# Shaping a minibinder for the molybdopterin synthase sulfur carrier subunit

The target is the sulfur carrier subunit of molybdopterin synthase, a small protein that delivers sulfur during molybdenum cofactor synthesis.

Target sequence: MNTTLNDITVRIPTPLRGLTQNKEVVYVSGKTIKELLLNLETQCPGILNRICNEKGEIRRFVNVYLNGEDIRFLNGLDTPLQQRDEVSIVPAIAGG

The starting binder, an 82-residue helical design: SNMEGLTESQKEKLLYLRKKLENVRKSLEIADRMAEEDPSGARWLRDALIRRFVRIVTEMRENGLPPEEFIESFEEYLRRVQ

The predicted pose of the binder on its target:
């Protein structure tokens, strides 16, 4: 068990579950959203390319929610995380 | 308008909190649209957004701001999605 004090609940949307062994939820460490996504990639190879573009920015048709709030209205990738935070990766239907 | 009688600090807070509520409403529409393809994800997002809505309304009340029109709109949403 690799659980740490910074493990974050990450909910994986249906189209990405092929990369998470069909798990709806994974637990990932990280002090910011950026760290979380990099650690998510280590745990689930290939998933970062589905979430971020080649510049490391979150894709326009993907939303990342922290406790129900879109991180674009927080600090984006620099948004800090706390123990027991919940993050959801959501494909956006009306992307920009 | 519900801005009559508010201090400048209260007016700034009201506009800020209204913007956050607008984002909650937009995100609820996303949850509704994903519900058939990802019902568990839609439920999770909706539950998180409901908690966020309650927190924002509580902050409005603690600052003497009038949340009633947003509460009525949100309750109509909840009745619609049942």

The target's site spans strands carrying Arg11, Tyr65, Glu86 and Val90, a loop from Asn67 to Asp70, and the helical residues Arg17 and Phe73. Nothing here is measured: every structure and outcome is a model's prediction.

Each mutant is built on the best design so far, the baseline, and substitutions always refer to the binder. The first baseline is the starting design, which has no reliable placement on the target and so no contacts to describe.

1. Glu37→His in helix 1 removes a negative charge, and Ser40→Lys in helix 2 adds a positive one. Swap them in and predicted binding ends up weaker. The binder remains unplaced, so no contact explains the loss.

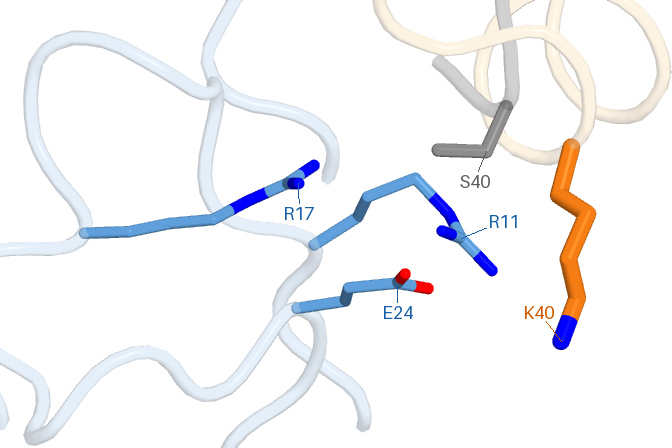
Ser40→Lys, with the old side chain gray, the new one orange, and target Arg11, Arg17 and Glu24 blue. In every panel, a dashed line is a polar contact in that particular model; the discussion ignores those that don't recur across predictions.

2. Lys20→Leu, Ile30→Val, Arg33→Pro and Glu37→Val all fall in helix 1. In this mutant, interaction with the target is predicted to be disfavoured, and placement stays uncertain. Proline tends to break helices, making it one plausible cause.

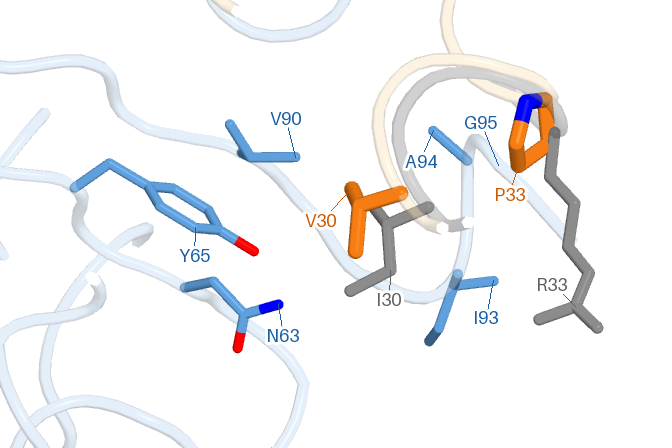
Ile30→Val and Arg33→Pro, with target Asn63, Tyr65, Val90 and Ile93.

3. Arg33→Leu removes a charge from helix 1, while Trp44→Gln and Leu49→Ala take hydrophobic bulk from helix 2. The predicted call: worse. No clear binding mode emerges, and helix 2 may now have less surface to bury.

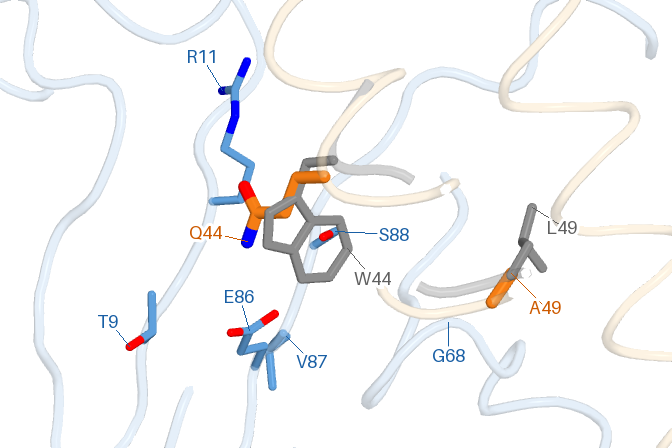
Trp44→Gln and Leu49→Ala, with target Arg11, Gly68, Glu86 and Ser88.

4. Ser40→Asp adds an acid to helix 2, and Asp47→Glu lengthens an existing one. With both swapped in, the design is expected to bind more weakly. Its position is still too uncertain to show why.

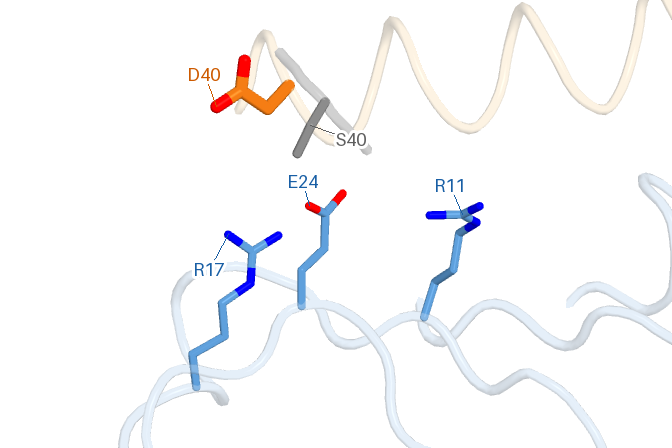
Ser40→Asp, with target Arg11, Arg17 and Glu24.

5. Ser27→Leu and Arg33→His alter helix 1, and Ser40→Gln puts a longer polar side chain on helix 2. The modelled interaction is disfavoured, again without dependable contacts to interpret.

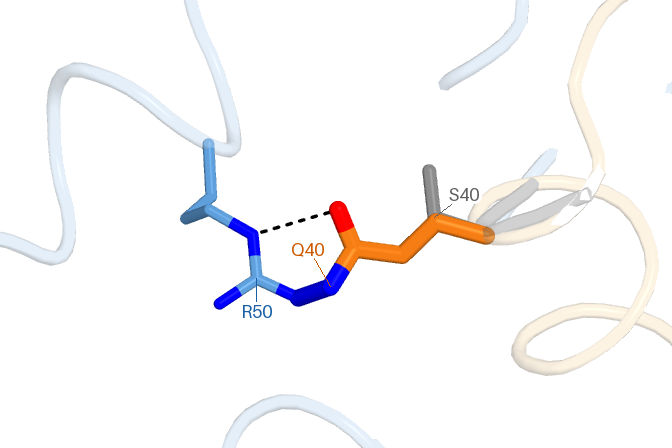
Ser40→Gln and target Arg50, with the old binder laid onto the new pose.

6. Ile30→Phe brings an aromatic ring to helix 1, alongside Ser40→Glu and Ala48→Thr in helix 2. The computed verdict: worse. The binder has no settled position to suggest a cause, and the starting design remains the baseline.

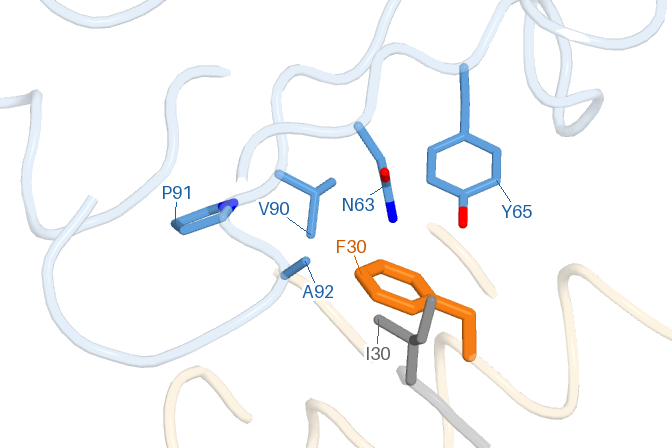
Ile30→Phe, with target Asn63, Tyr65, Val90, Pro91 and Ala92.

7. Tyr16→Phe removes a hydroxyl from helix 1, and Arg52→Asn trades a long cation for a short, neutral amide in helix 2. Swap these in and predicted binding ends up far stronger, with a well-defined interface. Binder Phe16 rests against target Phe73, while binder Asn52 sits against target Gly68 and hydrogen-bonds to its backbone. Glycine leaves its backbone accessible, which probably suits a compact polar partner, though neither substitution is tested alone. Both enter the baseline.

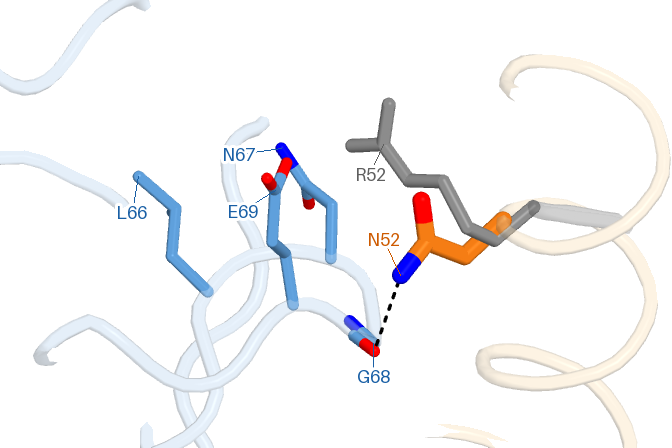
Arg52→Asn, with target Leu66, Asn67, Gly68 and Glu69.

8. Asn23→Lys, Ser27→Met, Asp38→Tyr and Arg55→His come together. In that order, the old residues touch target Phe73, hydrogen-bond to target Tyr65, form a salt bridge with target Arg17, and hydrogen-bond to the backbone of target Asn67. Interaction is predicted to be strongly disfavoured, and the binder loses its defined position. Methionine cannot replace serine's hydroxyl, nor tyrosine the loop aspartate's charge, so several polar links probably fail at once.

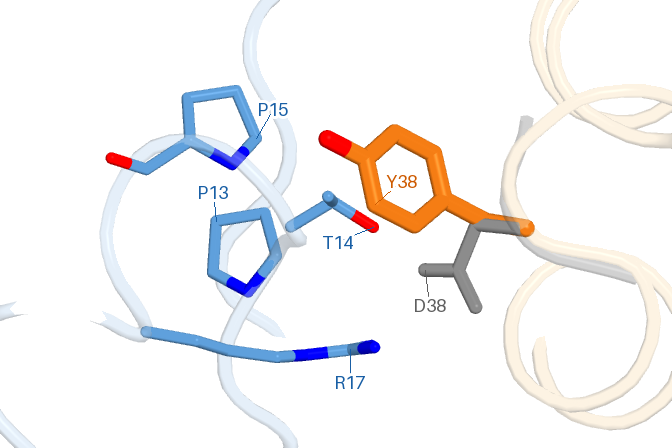
Asp38→Tyr laid onto the baseline's pose, with target Pro13, Thr14, Pro15 and Arg17.

9. Leu49→Val and Asn52→Glu change two helix 2 residues that lie against target Gly68. The model's call: worse. The binder docks differently, with both new side chains meeting target Ile93 instead. A shorter hydrophobe and an added acid may fit poorly beside a target loop that already carries Glu69 and Asp70.

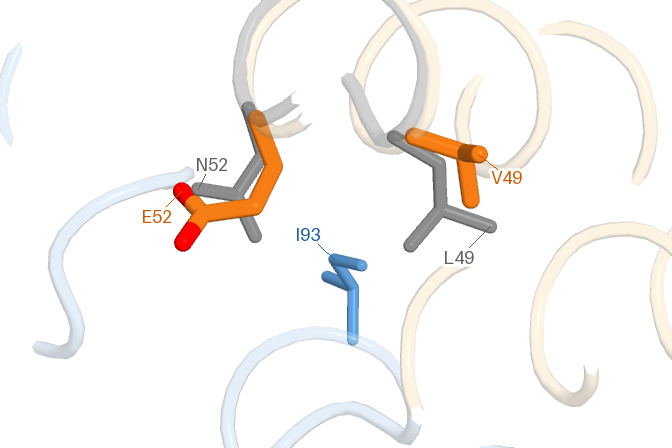
Asn52→Glu, Leu49→Val and target Ile93, with the old binder laid onto the new pose.

10. Leu45→Glu replaces a helix 2 contact with target Tyr65 and Val90, and Asn52→Asp replaces the amide bonded to target Gly68. Make these swaps and expected binding is far weaker, with no trustworthy placement. Burying a charge on that hydrophobic patch is probably costly. Aspartate also keeps asparagine's shape but loses its side-chain hydrogen-bond donor, so either change could be responsible.

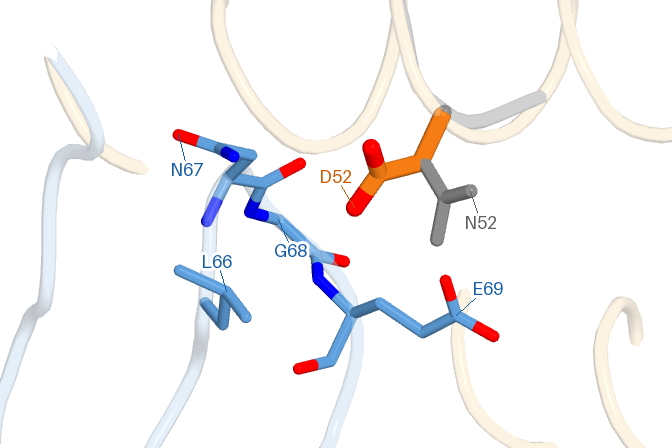
Asn52→Asp laid onto the baseline's pose, with target Leu66, Asn67, Gly68 and Glu69.

11. Lys20→Met, Glu37→Leu and Asn52→His are combined. Binder Lys20 forms a salt bridge with target Glu69 and leans on target Phe73, binder Glu37 grazes target Thr14, and binder Asn52 bonds to target Gly68. In this mutant, computed binding is disfavoured. The new methionine keeps the Phe73 contact, the leucine still grazes Thr14, and the histidine touches Gly68 and Glu69. The salt bridge and backbone hydrogen bond disappear, however, as does binder Leu49's contact with Gly68. Packing alone seems not to replace those polar links.

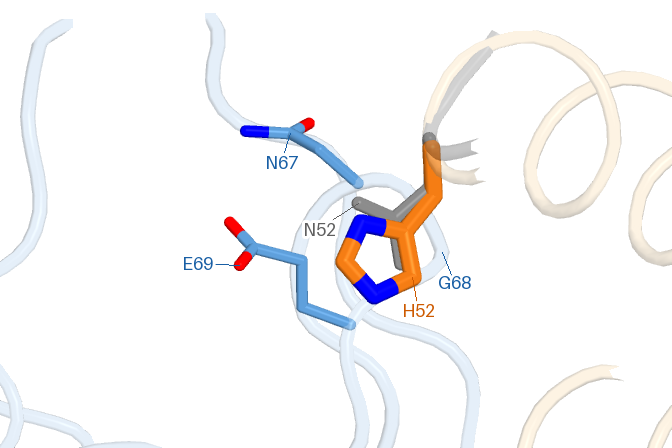
Asn52→His, with target Asn67, Gly68 and Glu69.

12. Lys19→Tyr and Asn23→Thr change two neighbours of target Phe73, Glu37→Arg reverses a charge beside target Thr14, and Leu45→Phe enlarges the side chain on target Tyr65 and Val90. The predicted call: far worse. The binder can no longer be placed reliably. The new rings may crowd the interface, but the four effects cannot be separated.

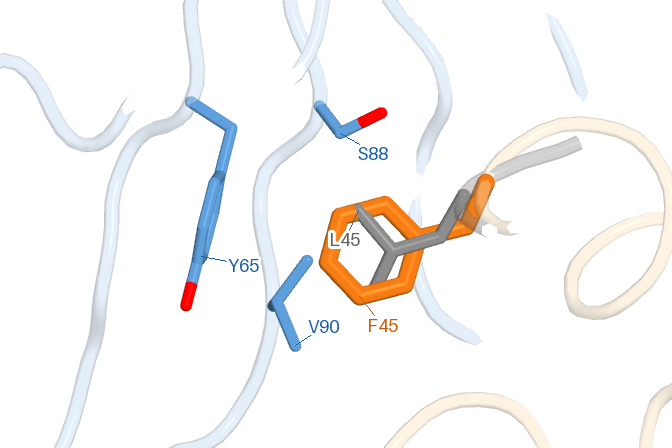
Leu45→Phe, with target Tyr65, Ser88 and Val90.

13. Lys19→Ala trims a residue touching target Phe73. Ile30→Leu reshapes one that only brushes target Asn63, Tyr65 and Val90 through Ala92, and Glu75→Lys changes a helix 3 residue with no lasting target contact. Swap in all three and predicted binding ends up stronger. Binder Ala19 still meets Phe73, and binder Leu30 settles against Ala92. Leucine branches farther from the backbone than isoleucine, which may suit both the helix and this surface, though its share of the gain is unknown. All three join the baseline.

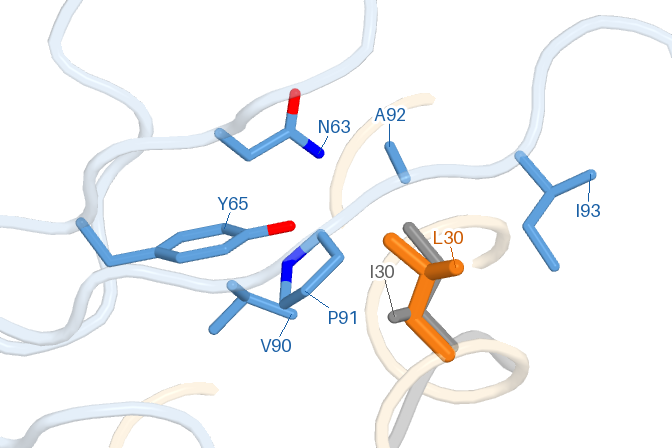
Ile30→Leu, with target Asn63, Tyr65 and Val90 through Ile93.

14. Phe16→Ser, Leu30→Ser and Leu49→Gly shrink the side chains on target Phe73, Ala92 and Gly68, respectively. Asp38→Glu lengthens an acid that pairs with target Arg17 and lies near the like charge of target Glu24. The modelled interaction is heavily disfavoured, and the docking becomes uncertain. Removing three hydrophobic contacts together is the likeliest reason.

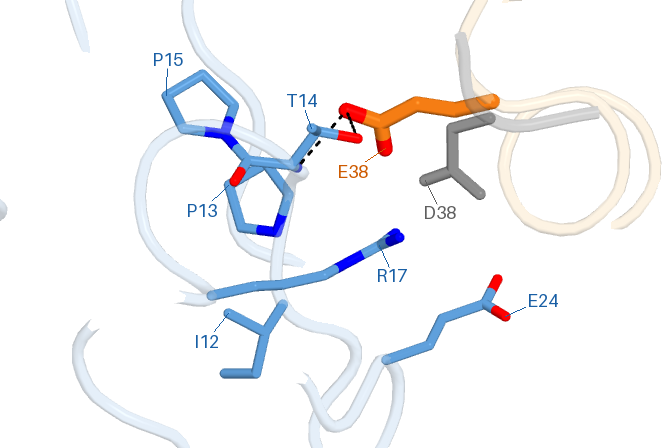
Asp38→Glu, with target Thr14, Pro15, Arg17 and Glu24.

15. Lys11→Arg, Leu14→Tyr and Glu29→Asn in helix 1 accompany Ser73→Arg in helix 3. None of the old residues consistently touches the target. The computed call: better. The new residues make no steady contact either, although binder Glu37 now rests on target Thr14. The contacts do little to explain the gain, which may be indirect. All four are carried forward.

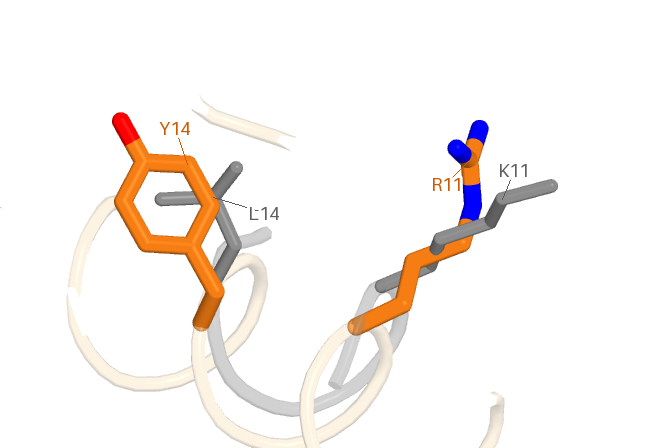
Lys11→Arg and Leu14→Tyr, with no target residue near enough to draw.

16. Phe16→Tyr changes a contact with target Phe73, and Asn23→His replaces a residue that touches the same ring and now hydrogen-bonds to target Asp70. Tyr14→Leu and Glu36→Lys involve positions without steady target contacts. With these swapped in, predicted binding ends up weaker. Binder Tyr16 and His23 keep their predecessors' contacts, but binder Ala19 leaves target Phe73, binder Asn52 loses its contact with target Glu69, and binder Asp38 sits near the like-charged target Glu24. The larger side chains may nudge the interface out of its closest fit.

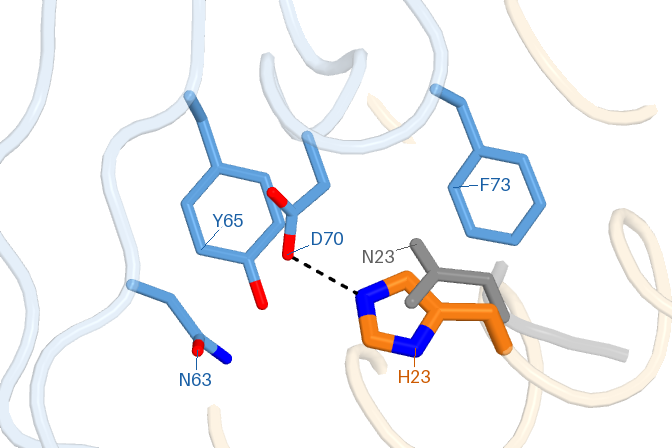
Asn23→His, with target Asn63, Tyr65, Asp70 and Phe73.

The best design overall is mutant 15, with a confidently modelled interface and far better predicted binding than the start. It carries Lys11→Arg, Leu14→Tyr, Tyr16→Phe, Lys19→Ala, Glu29→Asn, Ile30→Leu, Arg52→Asn, Ser73→Arg and Glu75→Lys.

Final sequence: SNMEGLTESQREKYLFLRAKLENVRKSLNLADRMAEEDPSGARWLRDALIRNFVRIVTEMRENGLPPEEFIERFKEYLRRVQ

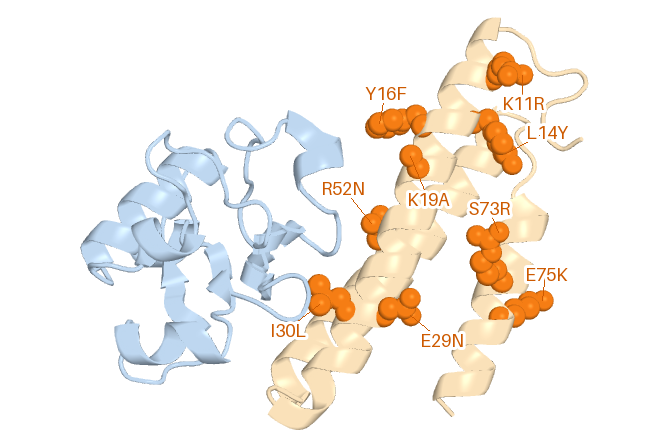
The final complex, with the target pale blue, the binder pale orange, and side chains that differ from the start as orange spheres.

So what does this target want? The predictions favour two helices that cover its hydrophobic patches and match the polar groups around them. On helix 1, binder Phe16, Ala19, Lys20 and Asn23 surround target Phe73, with the lysine's charge paired to target Glu69 and the asparagine hydrogen-bonded to target Asp70. Farther along, the small hydroxyl of binder Ser27 meets target Tyr65, and binder Leu30 covers target Val90 and Ala92. In the connecting loop, the acid of binder Asp38 pairs with target Arg17.

On helix 2, the favoured design has Ser40 hydrogen-bonded to target Glu24, the broad ring of Trp44 across target Arg11, Glu86 and Ser88, and leucines at 45 and 49 against target Tyr65 and Gly68. A short, neutral amide at binder position 52 engages the backbone of that glycine.

Because substitutions always come in groups, each preference is an inference. Taken together, the predictions argue against acids at binder positions 45 and 52, bulkier residues at either, shrinking the hydrophobic contacts, and giving up the salt bridges to target Glu69 and Arg17.